Mutating a minibinder against a Streptomycetaceae HD domain-containing protein

A tryptophan, set among aliphatic and acidic side chains, marks the site studied here on an HD domain-containing protein from Streptomycetaceae. The binder is a helical miniprotein of 92 residues. Every structure and binding outcome below comes from computation, with nothing measured.

Target sequence: MPNLTLDQVEAIAREAHAHQTDKAGRPYAEHIRAVADGVRERGGTDEQIAAAWLHDAIEDGVLSREWLAAAELPEQVKDLVDAMTKRPGEDPESYARRILATPGARLVKEADLAHNADPGRLAVLDEPTRTRLSAKYAAMRRLLGLATA

Starting binder: MNFEKYFTPEELEEKKRLAFQTAFFLLQGRLQKDKKKEELEIVSAYNFSSMSLEEFKERYEEFKKKLSPETFKEFERILNDFEEEFLKKKKQ

This is the structural model for those sequences.
């Protein structure tokens, strides 16, 4: 039962998100790759990098929890993806607590927030959206004990 | 560039099984997200977590007959991409 390689995880994630665009209309796979790269730049393990590739797949419904359970991945990767996956009706404080309680998840979420909050990406959005997202990302950084960008 | 020469028969079968399994789960999720109820019922009739490669191949032929041409073409493209990726030689 050999584990999926990082190249295989990337291929799965890119295909899963192939029909998705972000709020600026760019391919969603660019966000996923940037988060994976950000985890690598932060010294993340292969498990954290794999989780970065997969971190939105369950939340966005493009891969199922059944797939994740059956996937030939280390348990740490499955735990990281689960931690990153928001639950229906979950408040930000509960989400942040789960991330802080999951070894390795904070680093992955930090990379996610850094890409989401990139000033160049926010600047192309309309003002109400930019203001709302900026505040949301700043609040999550505070909840996770991360330095202000 | 016959990547199949680099695997034992058992390894090759398992990699192909994983490619089929992953492609089927991805198709199921896509049909659900796109709210294609009738096609989702066809795909969701099976438990992909425990199928052998032979069973996955039987499902492939069934889906070829039952799914719309557009859905099946997309599934076929996905499966081909995963087989190419999963059959790449890797260093141990």
């Amino acid at each position: 039962m050999p584990n999926l390689t990082l190249d295989q995880v990337e291929a799965i994630a890119r295909e899963a998100h192939a029909h998705q665009t972000d709020k600026a209309g760019r391919p969603y796979a660019e966000h996923i790759r940037a988060v994976a790269d950000g985890v690598r730049e932060r010294g993340g393990t292969d498990e954290q990098i794999a989780a970065a590739w997969l971190h939105d797949a369950i939340e966005d419904g493009v891969l199922s929890r059944e797939w994740l359970a059956a996937a030939e991945l280390p348990e740490q990767v499955k735990d990281l993806v689960d931690a990153m996956t928001k639950r229906p009706g979950e408040d930000p404080e509960s989400y942040a607590r789960r991330i802080l309680a999951t070894p390795g998840a904070r680093l992955v979420k930090e990379a996610d927030l850094a890409h989401n909050a990139d000033p160049g990406r926010l600047a192309v959005l309309d003002e109400p959206t930019r203001t709302r997202l900026s505040a949301k990302y700043a609040a999550m950084r505070r909840l996770l004990g991360l330095a202000t960008a | 560039m016959n990547f199949e020469k680099y695997f034992t028969p058992e390894e090759l079968e398992e990699k192909k099984r994983l490619a089929f399994q992953t492609a089927f789960f991805l198709l199921q999720g896509r049909l659900q997200k796109d709210k294609k109820k009738e096609e989702l019922e066809i795909v969701s009739a099976y438990n992909f977590s425990s199928m052998s490669l032979e069973e996955f191949k039987e499902r492939y032929e069934e889906f070829k007959k039952k799914l719309s041409p557009e859905t099946f073409k997309e599934f076929e493209r996905i499966l081909n991409d995963f087989e190419e990726e999963f059959l790449k030689k890797k260093k141990q």

Two binder helices face the site. On helix 2, T22 rests against target I12, F25 against target E66 and W67, and L26 against target E15, A16 and L63. On helix 5, F82 and F86 also meet target I12. Binder R30 and R77, one from each helix, form salt bridges with target E15. Mutations are always in the binder, and each variant is compared with the parent sequence, the best design so far.

1. Introduce T to H at position 22 and G to T at position 29, and what you get is a large decline in predicted binding. In the parent, T22 lies against target I12, and G29 grazes target G61 and V62. The variant cannot be placed reliably. Both mutations add bulk to the contact face of helix 2, so crowding is plausible at either position. The parent sequence stands.

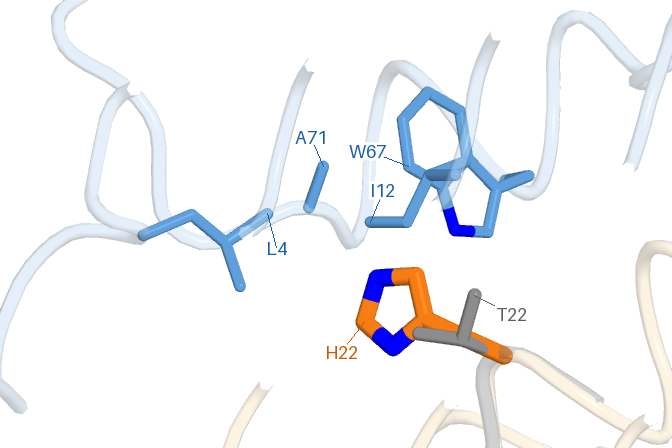
T to H at position 22, overlaid on the parent pose near target I12 and W67, with the old side chain gray, the new one orange and target residues blue. Only one of the repeated predictions is pictured each time, with dashes for its possible hydrogen bonds; some don't hold up in repeat predictions, and the text doesn't count them.

2. Applied to the parent sequence, E to Q at position 74 and E to R at position 85 are predicted to disfavor binding. These helix 5 glutamates sit near like charges, E74 by target E15 and E85 by target D7, and E85 also contacts target A11. Removing repulsion looks helpful on paper, yet the variant has no dependable pose, and the contacts leave the loss unexplained. Neither mutation is kept.

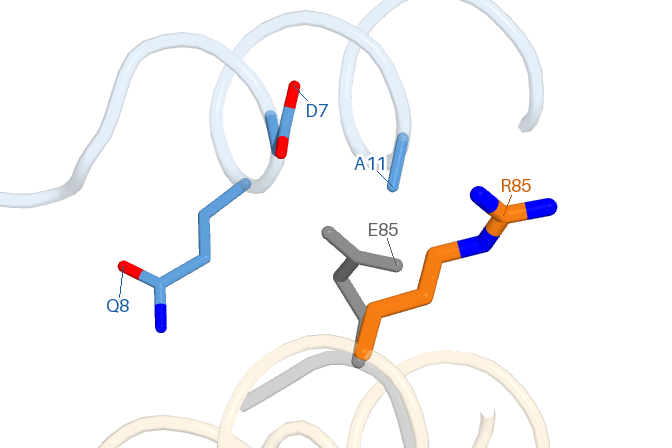
E to R at position 85, overlaid on the parent pose near target D7, Q8 and A11.

3. L to A at position 26 with E to V at position 85, and the computed consequence for complex formation: about no difference. A26 gives up leucine's packing and only skims target G61, V62 and L63, while V85 meets target A11 and E15. Binder T22 shifts from target I12 to W67, R30 gains a backbone hydrogen bond with target G61, and K33 loses its bond to target D60. Gains may offset losses. The parent stays.

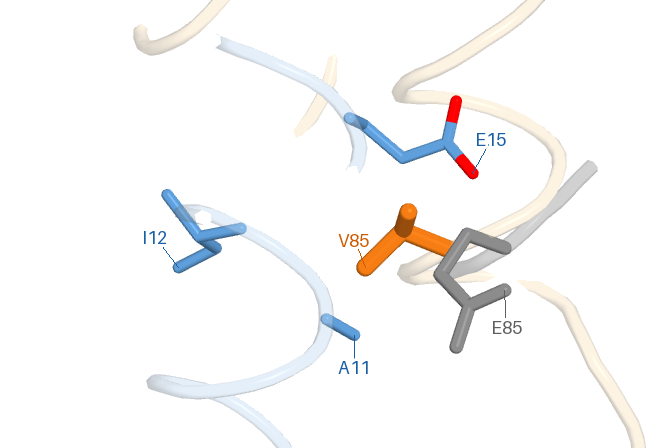
E to V at position 85, with the old binder overlaid on the new pose near target A11, I12 and E15.

4. With K to N at position 15 and F to Y at position 82, predicted affinity comes out far behind the parent's. Binder K15 hardly reaches target Q8, whereas F82 presses against target I12 and E15. Tyrosine's hydroxyl may be hard to accommodate there, although asparagine could also weaken helix 2. No trustworthy pose emerges to separate these ideas, and both mutations are dropped.

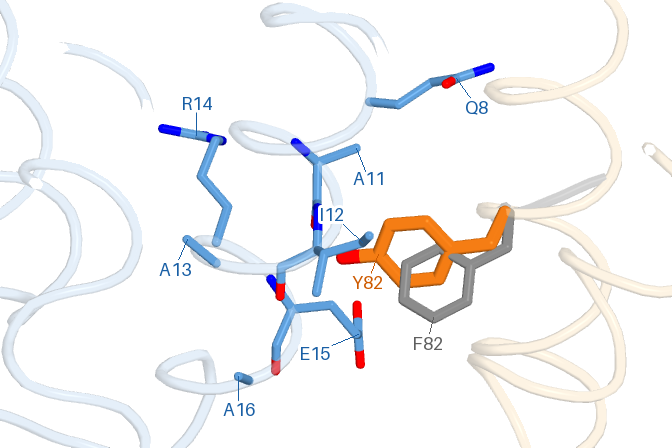
F to Y at position 82, overlaid on the parent pose near target A11, I12 and E15.

5. Introduce L to Q at position 18 and K to S at position 89, and predicted binding improves. L18 only brushes target E72; Q18 packs against it and hydrogen-bonds to the backbone of target P2, which leucine's side chain cannot do. In a binder loop, S89 lightly touches target T5 and Q8, where K89 has no steady partner. Binder F86 also gains a backbone hydrogen bond to target Q8. Either mutation may contribute, and both enter the parent sequence.

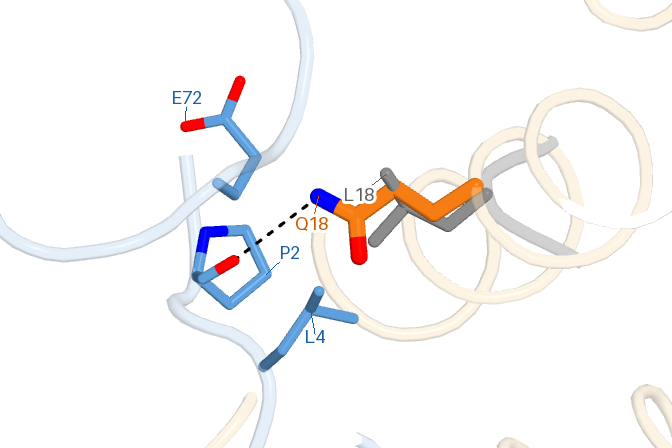
L to Q at position 18, with target P2, L4 and E72.

6. Applied to the new parent, Q to E at position 21 and E to R at position 74 strongly disfavor modelled binding. Q21 makes glancing contact with target A70, and E74 lies near target E15. Arginine might be expected to complement that glutamate, but the variant's placement is uncertain. An added negative charge at position 21 may be unwelcome beside this acidic surface. The parent is retained.

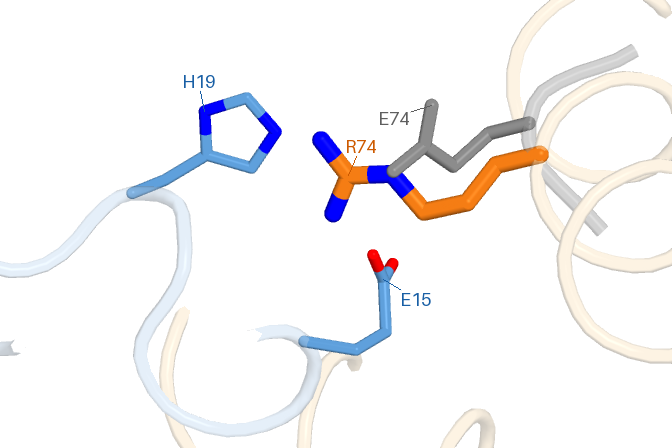
E to R at position 74, with target E15 and H19.

7. R to D at position 77 with E to R at position 85, and the predicted consequence for the complex: a large loss. In the parent, R77 pairs with target E15 and E85 rests on target A11. No reliable pose remains. Aspartate would turn a salt bridge into repulsion, though R85 also appears in the unsuccessful second variant and may share the blame. Both are discarded.

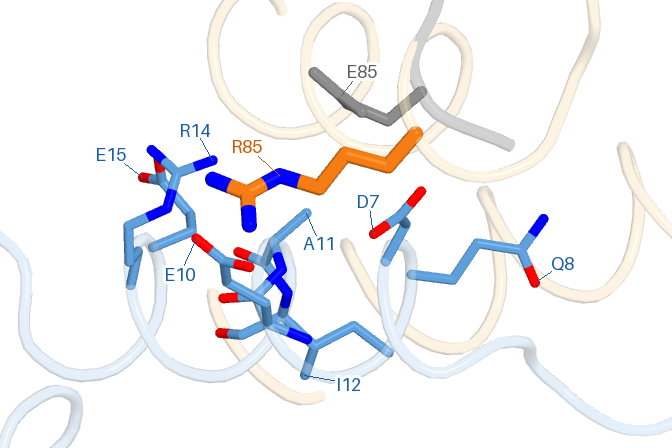
E to R at position 85, overlaid on the parent pose near target D7, A11 and R14.

8. The computed affinity of the variant with T to L at position 22 and G to K at position 29 comes out far behind. In this parent, T22 touches target I12 and hydrogen-bonds to target W67. Leucine is larger and lacks the hydroxyl, while lysine puts a long chain where glycine skims target G61 and V62. Either could spoil the fit, but the binding mode is unresolved. The parent holds.

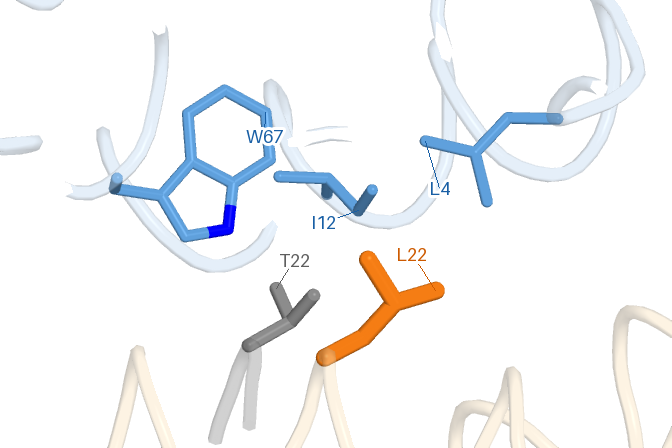
T to L at position 22, with target L4, I12 and W67.

9. Introduce E to S at position 14 and Q to I at position 21, and what you get is a large improvement in predicted binding. S14 keeps the contact with target M1 while removing a negative charge near target E72. I21 lightly touches target W67 as well as A70. Less repulsion and a more hydrophobic neighbor for the tryptophan may both help, even though binder Q18 loses its hydrogen bond to target P2. This variant becomes the parent sequence.

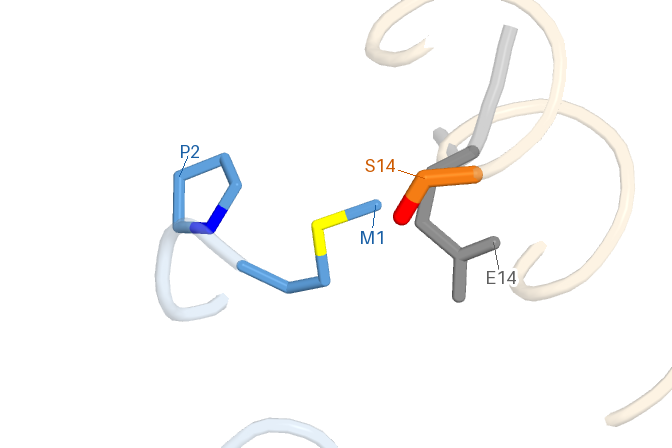
E to S at position 14, with target M1 and P2.

10. Applied to this parent, Q to F at position 18 and I to K at position 78 sharply disfavor predicted binding. F18 leaves target E72 for L4, W67 and A71, and binder S14 gains a hydrogen bond to target E72. K78 replaces packing against target E15 with a salt bridge, but binder R30 loses both its salt bridge and its hydrogen bond to that residue. The new charge pair may displace a more valuable one. Neither mutation carries forward.

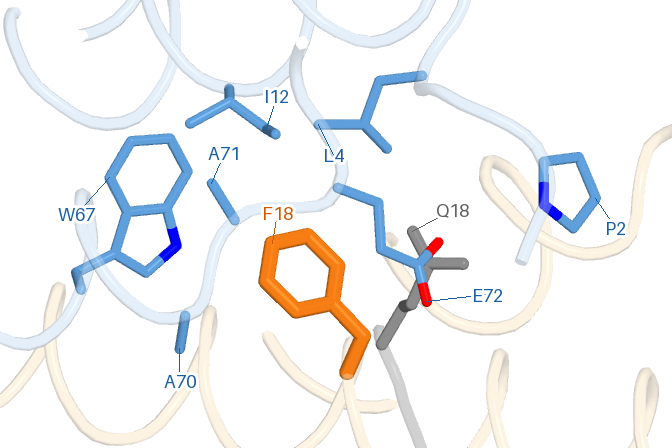
Q to F at position 18, with target L4, W67, A71 and E72.

11. L to N at position 26 with R to H at position 77, and the modelled consequence for binding: a large loss. L26 covers target E15, A16 and L63, a partly nonpolar patch where asparagine's amide might lack partners. Histidine, shorter than arginine and mostly neutral, is unlikely to preserve the salt bridge to target E15. The variant finds no convincing pose and is set aside.

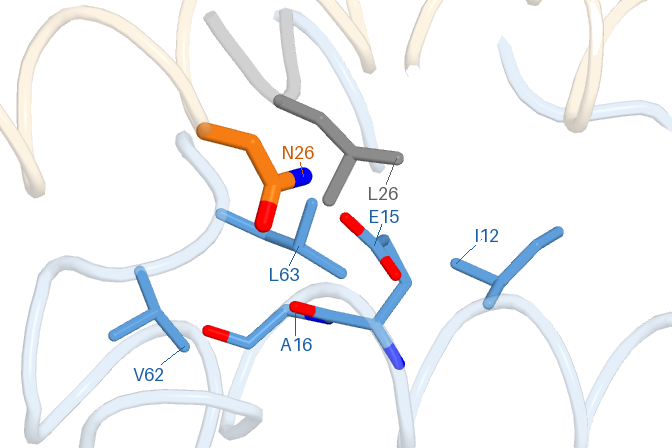
L to N at position 26, with target E15, A16 and L63.

12. With S to D at position 14 and Q to L at position 18, expected affinity comes out far behind the parent's. S14 contacts target M1 and Q18 contacts target E72; their replacements cannot be located with confidence. The pair restores an acid at position 14 and the original leucine at 18, plausibly undoing part of both earlier gains. The parent is unchanged.

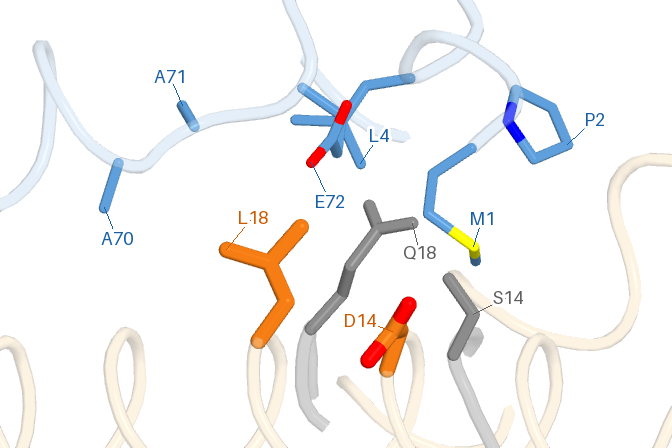
S to D at position 14 and Q to L at position 18, with target M1, P2 and E72.

13. Introduce L to H at position 26 and S to L at position 49, and predicted binding declines steeply. S49, in a binder loop, only grazes target E66 and A70, while L26 is seated against target E15, A16 and L63. A polar ring may suit that seat poorly, although without a dependable pose the loop mutation cannot be cleared. Both are dropped.

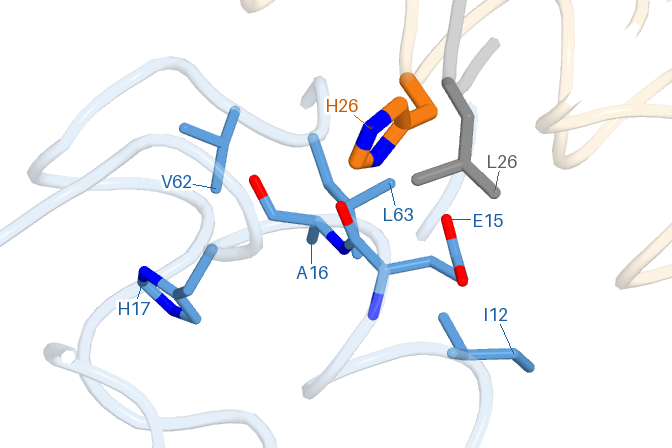
L to H at position 26, with target E15, A16, V62 and L63.

14. Applied to the parent sequence, E to V at position 10 and R to H at position 77 disfavor computed binding. Position 10 has no steady target contact before or after. H77 loses arginine's salt bridge with target E15 and finds no substitute, the likeliest cause of the decline. Binder R30 also loses contact with target H19. New contacts from binder K15 to target P2 and binder E74 to target H19 apparently fail to compensate. The parent stays.

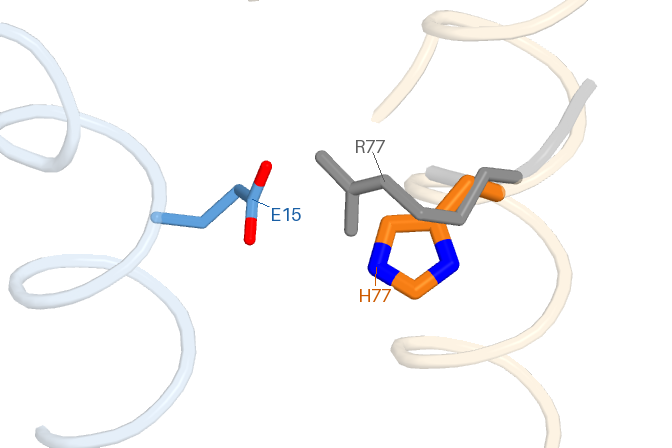
R to H at position 77, with target E15.

15. S to Y at position 14 with T to Y at position 22, and the predicted consequence for complex formation: a large loss. Two small side chains, lying against target M1 and I12 respectively, become bulky rings. The pose is undetermined, but the rings may hold helix 2 away from the surface. Neither is adopted.

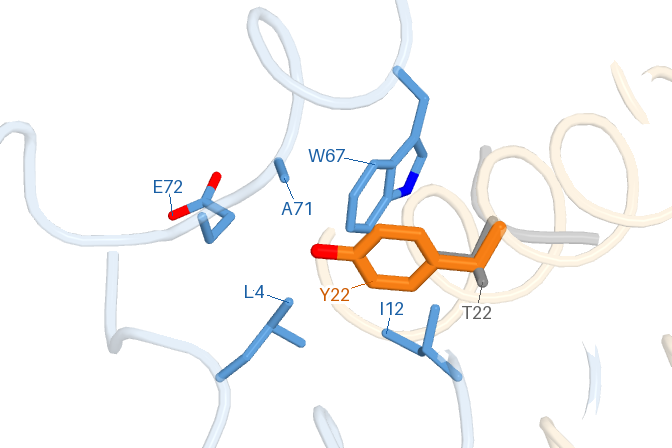
T to Y at position 22, overlaid on the parent pose near target L4, I12 and W67.

16. The modelled affinity of the variant with S to V at position 14 and F to W at position 25 comes out far behind. V14 only brushes target M1 and P2, where serine packs against the methionine. W25 keeps phenylalanine's partners, target E66 and W67. Binder Q18 leaves target E72 for M1 and the P2 backbone. These modest rearrangements do not explain so large a loss. The parent stands.

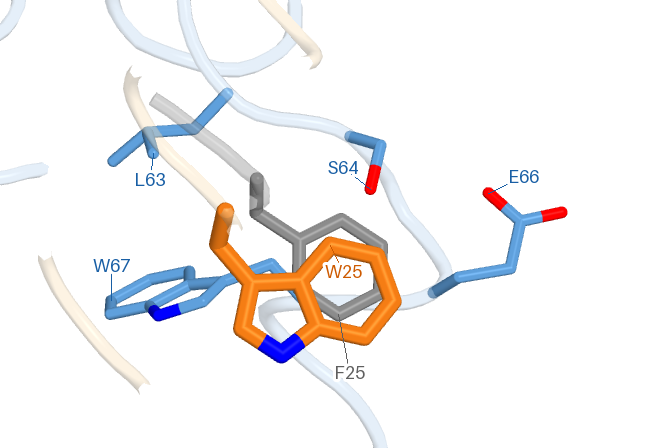
F to W at position 25, with target L63, E66 and W67.

17. Introduce Q to K at position 18 and G to V at position 29, and what you get is a large decline in predicted binding. Lysine could in principle pair with target E72, which Q18 touches, but no reliable complex supports this. Branched valine may crowd target G61 and V62, which lie within reach even of glycine. Both mutations are rejected.

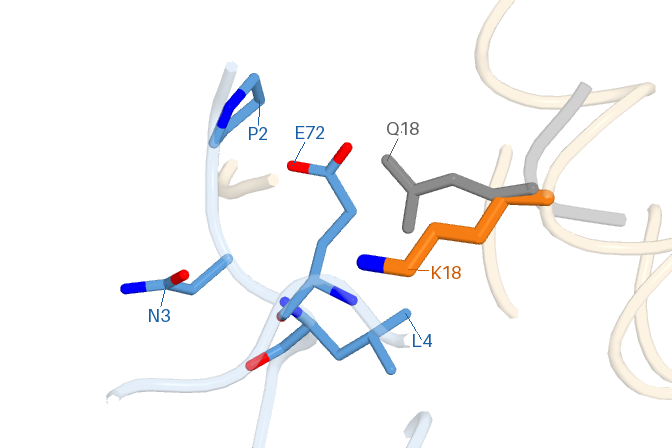
Q to K at position 18, overlaid on the parent pose near target P2, L4 and E72.

18. Applied to the parent sequence, G to A at position 29 and I to L at position 42 favor predicted binding. Where glycine merely skims the target loop, alanine's methyl settles against target V62; alanine also generally stabilizes helices. Position 42, on helix 3, has no steady target contact either way. A29 is the likelier contributor, though an indirect effect of L42 remains possible. Both are kept.

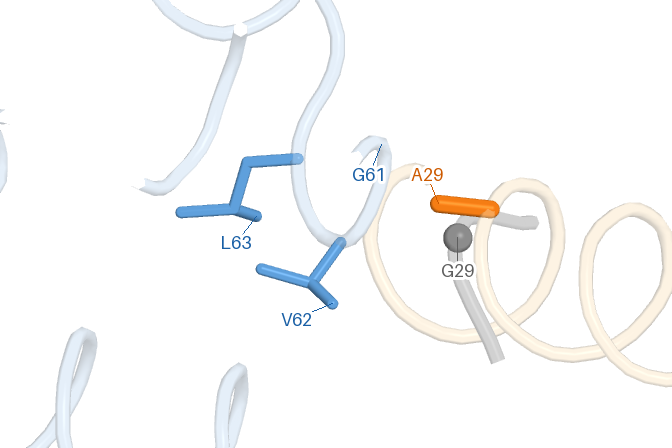
G to A at position 29, with target G61, V62 and L63.

Variant 18 is the best design overall, with predicted binding far better than the start and a confidently modelled interface. It carries S14, Q18, I21, A29, L42 and S89.

Final binder: MNFEKYFTPEELESKKRQAFITAFFLLQARLQKDKKKEELELVSAYNFSSMSLEEFKERYEEFKKKLSPETFKEFERILNDFEEEFLKSKKQ

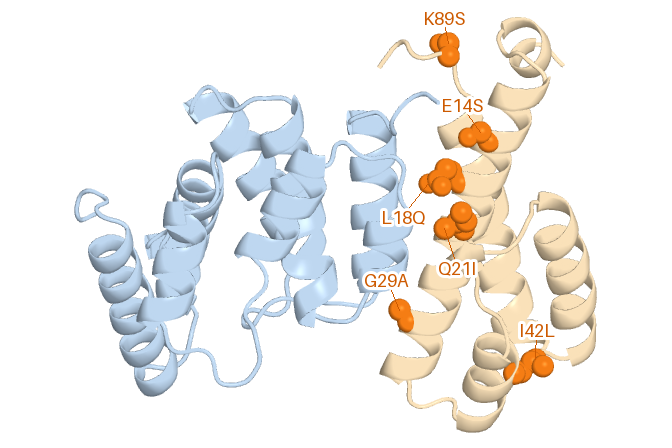
The whole final complex, with the target pale blue, the binder pale orange and side chains that differ from the start as orange spheres.

The predictions favor a binder that combines hydrophobic packing with positive charge around target E15. Binder F25 covers target E66 and W67, L26 covers target A16 and L63, and F82 and F86 gather around target I12. Arginines at positions 30 and 77 pair with target E15 while I78 packs against it, and K33 hydrogen-bonds to the backbone of target D60.

Along helix 2, they favor small residues where the approach is close: serine at 14, threonine at 22, which hydrogen-bonds to target W67, and alanine at 29. Glutamine suits position 18, bonding in the final model to the backbone of target A70 and E72, and nonpolar isoleucine is the preferred residue at 21.

Because every mutation comes paired, the warnings are inferences. The predictions argue against acids at 14, 21 or 77, loss of arginine at 77, larger residues at 22, anything beyond alanine at 29, polar residues at 26 and a competing lysine at 78. Variants that enlarge F25 or F82 also fare worse, as do those with arginine at 74 or 85, so even on this acidic site, adding positive charge does not by itself promise a predicted gain.